Designing a minibinder against RuvC

The starting design is a 63-residue, three-helix minibinder that lies across the strands of its target, the crossover junction endodeoxyribonuclease RuvC from Gammaproteobacteria.

Target sequence: MAIILGIDPGSRITGYGVIRQQGRQLIYLGSGCIRTQADDLPTRLQRIYAGVTEIITQYRPDSFAIEQVFMAKNADSALKLGQARGVAILAAVNNQLPVFEYVARQVKQPFVGTGAAEKKQVQHMLFSY

Starting design: EIEEIIKSIKDLMKEVGKIGSPSFRKIAREAVKEVIKEAKKNGDPKKLIAKAVIYIAKIAKNQ

Predicted complex (target, then binder):
Amino acid sequence: MAIILGIDPGSRITGYGVIRQQGRQLIYLGSGCIRTQADDLPTRLQRIYAGVTEIITQYRPDSFAIEQVFMAKNADSALKLGQARGVAILAAVNNQLPVFEYVARQVKQPFVGTGAAEKKQVQHMLFSY
Amino acid sequence: EIEEIIKSIKDLMKEVGKIGSPSFRKIAREAVKEVIKEAKKNGDPKKLIAKAVIYIAKIAKNQ
């Protein structure tokens, strides 16, 4: 029996979902979002960390799931997303949660000038140090 | 047990799809399709469940 927290990061709005696994049964426990409502990125990052920590405290999950990100558009947006993602992961790690990173190849392929369409940039990040 | 996990994910996503607007039901159906596709290739129950909970987060973010 395990409680699983999933996060969809964003610098302004971060989504979360929480389920309980009981054998083969999956039970919806809750979902919502963290709205940072701040103009500067450092404050938004602080609020993401605090919000994720609060969710962990409320639901006491046993594991944390988050999607891997490929840069698709412009570098600035990708960096902000990566920072928000990193802060959410840090909140989980600081609360002793195993982190499962899921590869998001189903995300719309980047059309921004890459030309290369390498698609081989899919990396499996093992949960380990 | 993969078949039972897929059924449970289908049931879960059906319940979640009712929370959002009609357009978000399409997102939930697409999530189920991706879970089934992943299971046919190399069904790891933990990966399938993680995929499902991340889709719930995506639906909530877009409400």
């Amino acid at each position: 029996m395990a409680i699983i927290l999933g996060i969809d990061p964003g610098s302004r709005i971060t989504g979360y979902g929480v389920i309980r696994q009981q054998g083969r049964q999956l039970i919806y426990l809750g979902s919502g979002c963290i709205r940072t409502q701040a103009d500067d990125l450092p404050t938004r990052l602080q609020r993401i960390y605090a919000g994720v920590t609060e969710i962990i405290t409320q639901y006491r999950p046993d594991s944390f799931a988050i999607e891997q990100v490929f840069m698709a558009k412009n570098a600035d947006s990708a960096l902000k997303l990566g920072q928000a993602r990193g802060v959410a992961i840090l909140a989980a790690v600081n609360n002793q949660l195993p982190v499962f990173e899921y590869v998001a190849r189903q995300v719309k392929q980047p059309f921004v000038g890459t030309g290369a369409a390498e698609k081989k940039q899919v990396q499996h990040m093992l949960f380990s140090y | 047990e993969i078949e039972e996990i897929i059924k449970s994910i289908k049931d879960l996503m059906k319940e979640v799809g009712k929370i959002g607007s009609p357009s978000f039901r399409k997102i939930a159906r697409e999530a189920v399709k991706e879970v089934i596709k992943e299971a046919k290739k190399n069904g790891d129950p933990k990966k399938l469940i993680a995929k499902a909970v991340i889709y719930i987060a995506k639906i909530a973010k877009n409400q």

Binder helix 1 runs along target R24, L26 and Y28, while helix 3 crosses the sheet and reaches the acidic target residues D8 and E67. Nothing here was measured: all structures and outcomes are computed predictions. Each variant is made from the incumbent, the best design so far, and its edits carry forward only if it takes that place. Residues belong to the binder unless marked as the target's.

1. Q: A50 grazes target A65, A57 nestles against target I7, D8 and Y16, A60 meets target S31 and G32, and K61 forms a salt bridge with target D8. Where does the A50K, A57N, A60S and K61R variant land relative to the incumbent? A: Far below it in the prediction. No reliable binding position emerges. Three alanines grow at once, which may crowd the close approach of helix to sheet, though no single edit can be blamed.

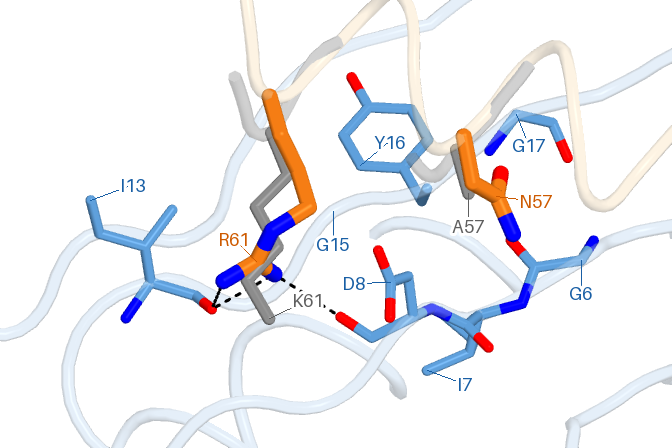
K61R and A57N are shown near target I7, D8, I13 and Y16, with old side chains gray, new ones orange and target residues blue. Throughout, dashed lines are the polar contacts of just the one model drawn; the description keeps to bonds found in a majority of the models.

2. Q: E15 has no lasting target contact, and K51 leans on and hydrogen-bonds to target Y102. Would E15Q with K51L be considered affinity-maturing? A: Yes, predicted affinity matures, and this variant becomes the incumbent. Q15 hydrogen-bonds to the backbone of target L26 and Y28, while L51 rests against target A104. An amide can both donate and accept hydrogen bonds, and leucine offers nonpolar packing, so either edit could contribute.

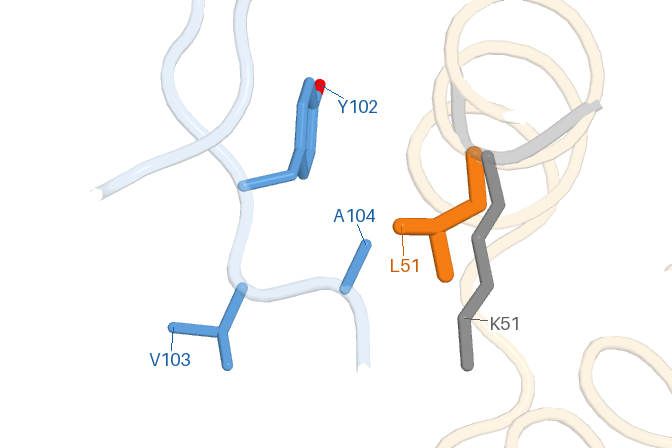
K51L is shown near target Y102, V103 and A104, with the old binder overlaid on the new pose.

3. Q: Loop residue G43 has no steady partner, while K61 pairs with target D8 and hydrogen-bonds to the backbone of target P9. Is the G43S and K61R variant better, worse or the same? A: About the same, as modelled, so the incumbent stays. S43 finds no partner either. R61 keeps the salt bridge, spreads onto target T14 and G15, and moves its hydrogen bond to the backbone of target I13. Either positive side chain seems to serve.

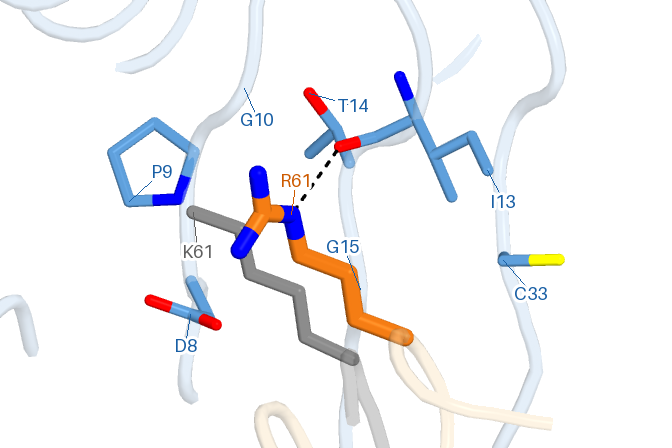
K61R is shown with target D8, P9, I13, T14 and G15.

4. Q: E38 in helix 2 brushes target Y129. In helix 3, K47 touches target Y102, Y55 touches target V107, and K61 pairs with target D8. In which direction do E38Q, K47E, Y55R and K61R push binding? A: Upward, by prediction, and all four carry forward. The pose shifts, and Q38 hydrogen-bonds to target Y102 and the backbone of target R105. Salt bridges join E47 to target R105, R55 to target E67, and R61 to target D8. Better charge matching and a newly engaged helix 2 plausibly explain the joint gain.

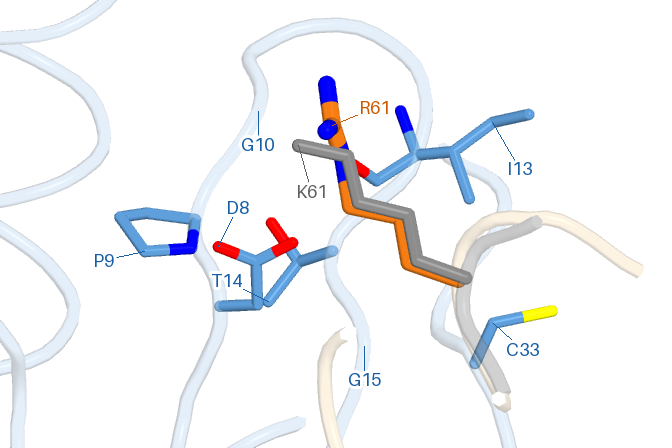
K61R is shown near target D8, P9 and I13, with the old binder overlaid on the new pose.

5. Q: L51 now lies against target Y102, and I56 against target Y28. What is the verdict on L51F with I56K: tighter, looser or the same? A: Far looser in the prediction, and the binder cannot be placed with confidence. Burying lysine's charge at a nonpolar contact is a likely cost, although the bulkier phenylalanine may also matter.

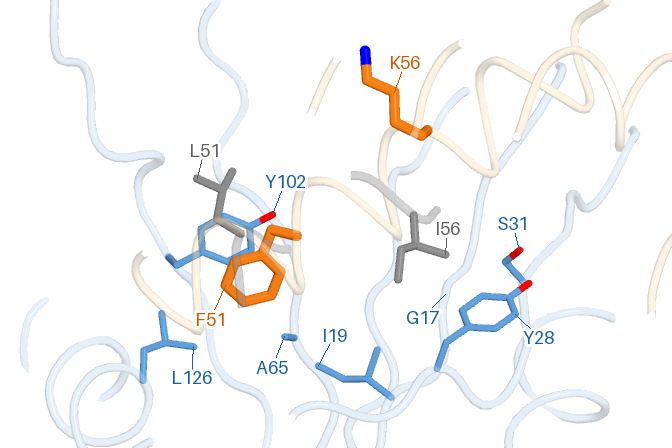
L51F and I56K are shown with target G17, I19, Y28 and Y102.

6. Q: In helix 1, S8 hydrogen-bonds to the backbone of target R24 and touches target L26, while binder I19 meets target Y28. Does the S8A and I19K variant hold on as well as the incumbent? A: Yes, about as well, as computed, but it is not kept. A8 loses the hydrogen bond yet retains target L26, and K19 still meets target Y28. That bond appears dispensable, and lysine's hydrocarbon stem may stand in for isoleucine.

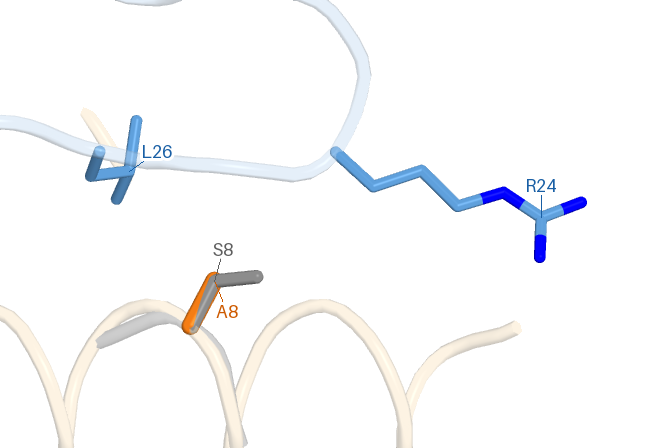
S8A is shown beside target R24 and L26.

7. Q: I49 contacts target L26, and I56 contacts target Y28. Where does the I49V and I56K variant land relative to the incumbent? A: Far below it, by prediction, with no dependable pose. Both variants containing I56K fare alike, which suggests that this site rejects a charge, though the edit is not tested alone.

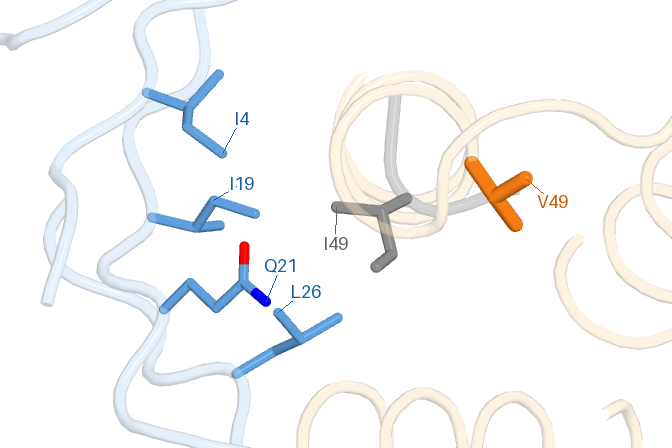
I49V is shown among target I4, I19, Q21 and L26.

8. Q: D11 has no stable contact, while A57 fits against target I7, D8 and Y16. Would D11N with A57G count as affinity-maturing? A: No, predicted affinity erodes. N11 remains unengaged, G57 only skims the sheet, and Q38 loses its bond to the backbone of target R105. Glycine removes a well-fitted methyl group and tends to destabilize helices, either of which could explain the decline.

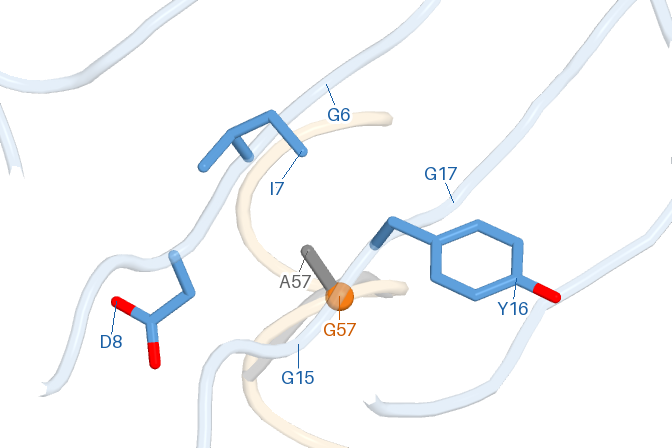
A57G is shown against target I7, D8, G15, Y16 and G17.

9. Q: E4 forms a salt bridge with target R24, and I9 lightly touches target L26. Is the E4L and I9R variant better, worse or the same? A: Far worse, as modelled. The binder adopts a different pose, with L4 against target E54 and I55, and R9 against target Y28. Losing a charge pair while adding a charge to helix 1's nonpolar face may undo the original fit.

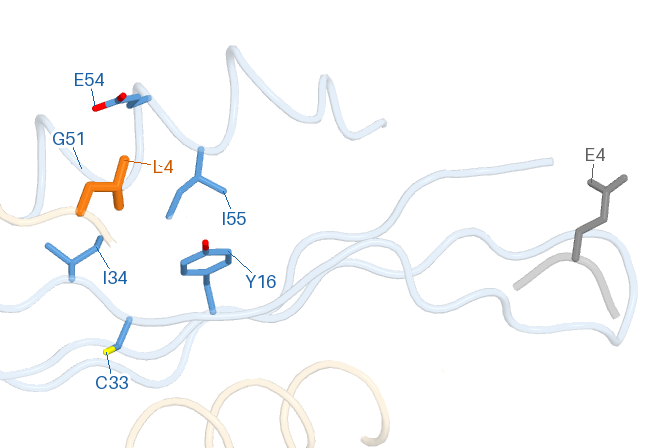
E4L is shown near target Y16, E54 and I55, with the old binder overlaid on the new pose.

10. Q: L51 rests on target Y102, and the terminal Q63 grazes target R35. In which direction do L51E and Q63H push binding? A: Downward, in the prediction. E51 gains a hydrogen bond to target Y102, and H63 has no steady partner. Meanwhile, R55 yields its salt bridge with target E67 to K58, and Q38 loses contacts at target A104 and R105. The added acid may disturb this polar network.

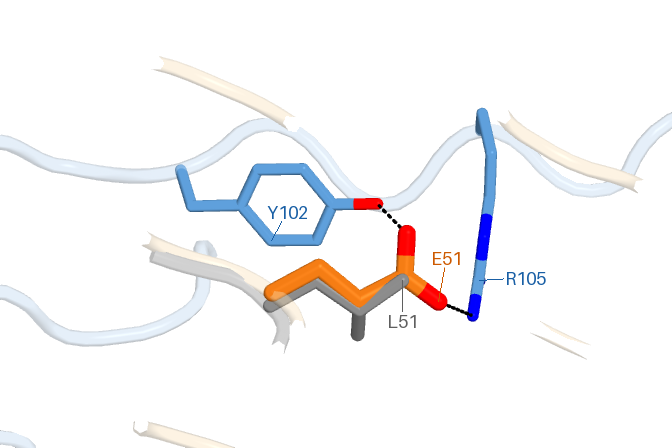
L51E is shown with target Y102 and R105.

11. Q: K41 lies along target R105 and hydrogen-bonds to its backbone, while K58 pairs with target D8. What is the verdict on K41Q with K58R: tighter, looser or the same? A: Predicted binding is about the same, and the incumbent stands. Q41 keeps the packing without the bond, and R58 bridges to both target D8 and E67. The changes may offset each other, or both may be minor.

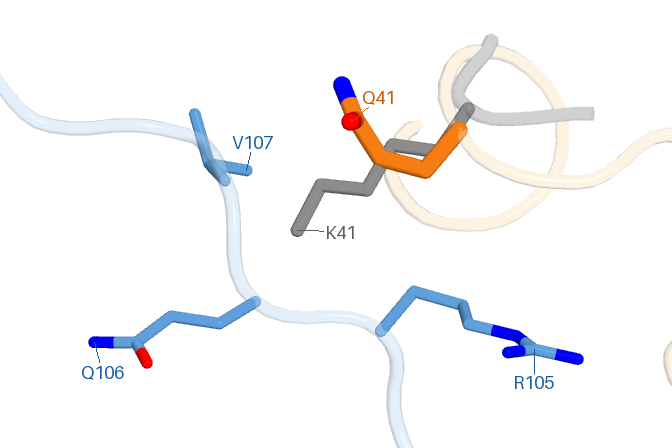
K41Q is shown beside target R105, Q106 and V107.

12. Q: I49 touches target L26, and I54 spans target A65, I66, E67 and Y102. Does the I49L and I54A variant hold on as well as the incumbent? A: No, it is predicted to hold on less well. L49 adds target I4 and I19, but A54 retains only target Y102, and Q38 loses its hydrogen bonds. The space left by isoleucine at 54 probably costs more than the new packing returns.

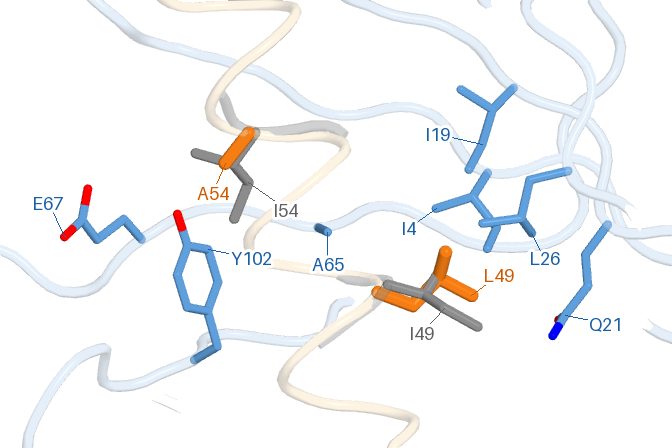
I49L and I54A are shown with target I4, I19, L26, A65, E67 and Y102.

13. Q: V53 sits over target I4, G6, G17 and I19, and K58 pairs with target D8. Where does the V53Y and K58R variant land relative to the incumbent? A: Far below it, as computed, and no trustworthy pose is found. Since K58R is tolerated in variant 11, the likelier cause is tyrosine, whose ring may not fit where the helix lies close to the target's glycines.

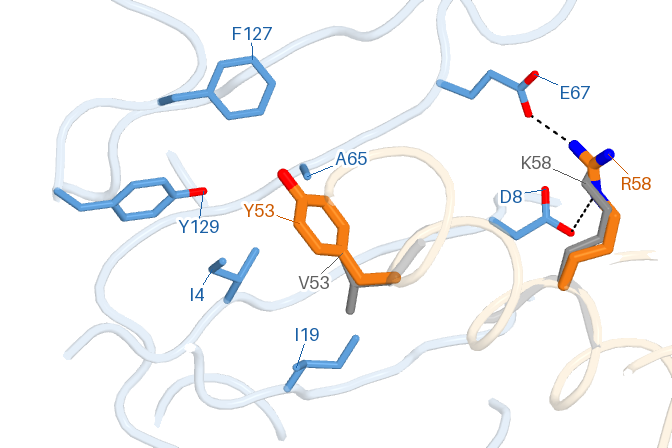
V53Y and K58R are shown with target I4, D8, I19 and E67.

14. Q: The backbone of loop residue N42 hydrogen-bonds to target R105, while R61 binds target D8 and the backbone of target I13. Would N42G with R61K be considered affinity-maturing? A: Yes, predicted affinity rises, and this variant becomes the incumbent. G42 preserves the backbone bond, K61 keeps target D8 and returns to target P9, and K46 gains target F100. These contacts do not clearly explain the gain, though glycine may let the loop turn with less strain.

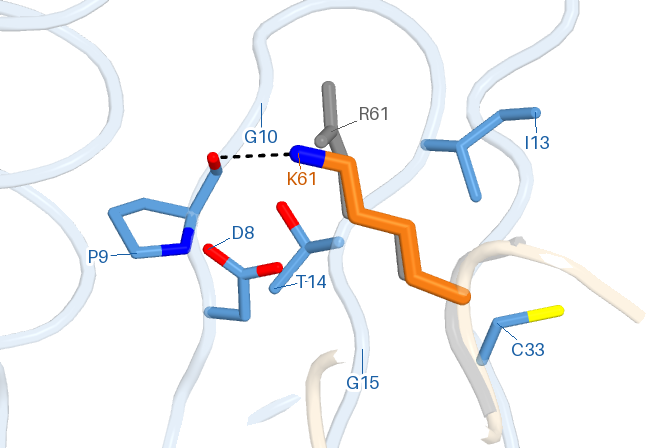
R61K is shown with target D8, P9, I13 and G15.

15. Q: A57 is tucked against target I7, D8 and Y16, and K61 forms its salt bridge with target D8. Is the A57F and K61H variant better, worse or the same? A: Far worse, by prediction, with no convincing placement on the target. Phenylalanine probably overfills an alanine-sized space, and histidine, being mostly uncharged, is a poor substitute for lysine beside an acid.

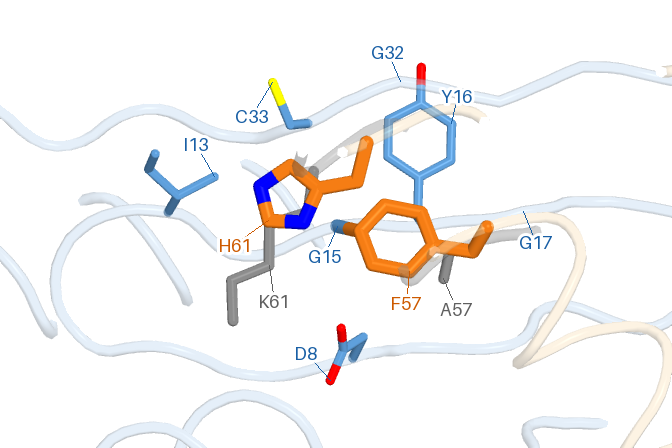
K61H and A57F are shown near target D8, I13, G15 and Y16.

16. Q: E1 has no steady partner, and L12 lies among target I19, L26 and Y28. G43 brushes target R105, with which E47 forms a salt bridge. In which direction do E1Y, L12Y, G43Y and E47D push binding? A: Sharply downward, as modelled. Y1 meets target R24, Y12 leaves target I19 and L26 and bonds to target S31, and Y43 only brushes target R105. D47 loses the salt bridge, and Q38 loses its hydrogen bonds. A shorter acid and an oversized ring at 12 could both contribute.

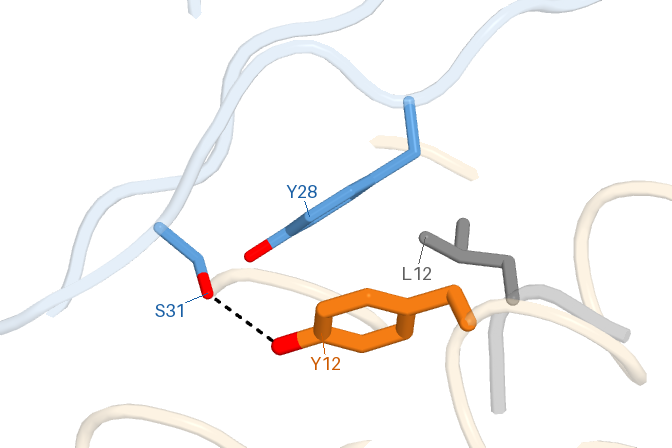
L12Y is shown near target Y28 and S31, with the old binder overlaid on the new pose.

17. Q: E1 makes no lasting contact, and the backbone of G42 bonds to target R105. What is the verdict on E1R with G42M: tighter, looser or the same? A: Looser, in the prediction. R1 stays unengaged, while M42 lies against target Y102 and R105 but loses the backbone bond. That bond, which asparagine and glycine both make, seems worth more than added packing.

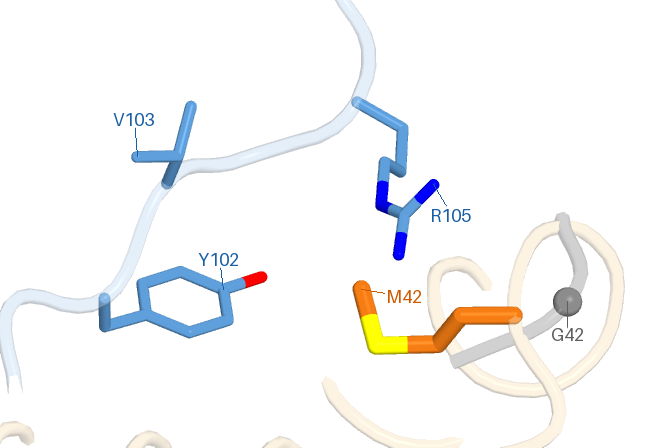
G42M is shown with target Y102, V103 and R105.

18. Q: I5 has no stable contact, S8 engages target R24 and L26, L51 touches target Y102, and Q63 grazes target R35. Does the I5T, S8K, L51F and Q63V variant hold on as well as the incumbent? A: No, it is predicted to hold on far less well. K8 loses the bond to target R24's backbone, the other edited sites change little, and K46 and A50 lose target F100. Variant 6 tolerates losing that bond, so the contacts leave the size of this drop unexplained.

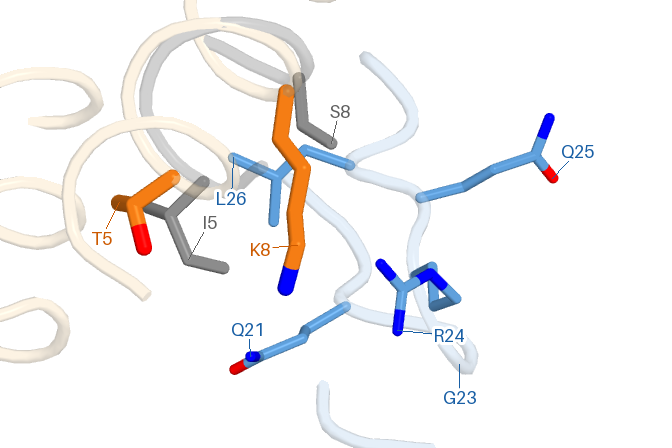
S8K and I5T are shown near target Q21, R24, Q25 and L26.

19. Q: K41 bonds to the backbone of target R105, and K61 engages target D8 and P9. Where does the K41L and K61R variant land relative to the incumbent? A: About on par, as computed, so the incumbent remains. L41 gives up the bond but lies against target R105 and V107. R61 keeps target D8 and again bonds to the backbone of target I13. Retaining the packing at 41 and the charge at 61 appears sufficient.

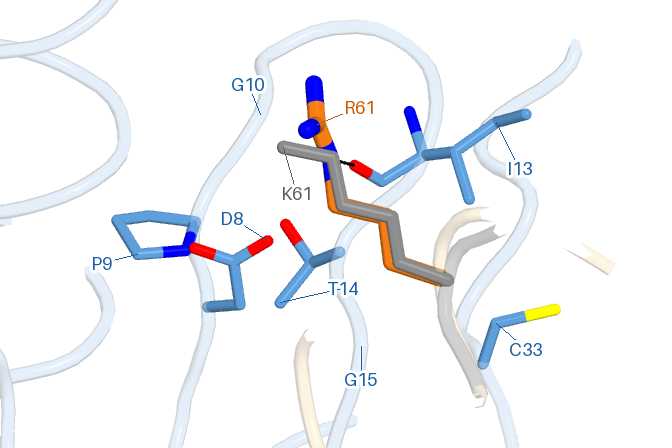
K61R is shown beside target D8, P9, I13, T14 and G15.

The best design is variant 14, which is predicted to bind far better than the start and has a confidently modelled interface. It carries E15Q, E38Q, N42G, K47E, K51L and Y55R, with position 61 back at lysine.

Final design: EIEEIIKSIKDLMKQVGKIGSPSFRKIAREAVKEVIKQAKKGGDPKELIALAVIRIAKIAKNQ

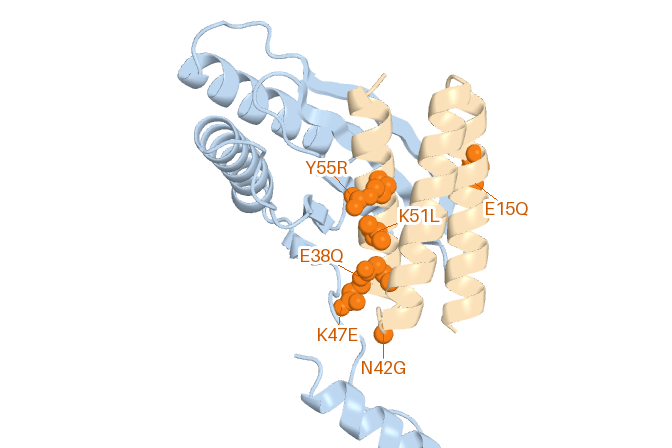
The whole final complex is shown with the target pale blue, the binder pale orange and side chains that differ from the start as orange spheres.

The predictions favor a helix 3 that fits closely onto the target's sheet. That means compact valine at 53, alanine at 57, and larger aliphatic side chains at 54 and 56, against target A65 to E67 and Y28 respectively. Leucine suits position 51 beside target Y102, and position 12 among target I19, L26 and Y28.

Around this core, they favor matched polar partners: lysine or arginine at 58 and 61 for target D8, arginine at 55 for target E67, and glutamate at 47 and 4 for target R105 and R24 respectively. Glutamine at 38 and glycine at 42 supply hydrogen bonds around target R105, while positions 19 and 41 appear more forgiving.

Because the edits come in groups, these single-position preferences are inferences. On that basis, the predictions favor avoiding aromatic bulk at 12, 53 and 57, positive charge at 9 and 56, an acid at 51, smaller side chains at 54 and 57, and any edit at 42 that sacrifices the backbone bond.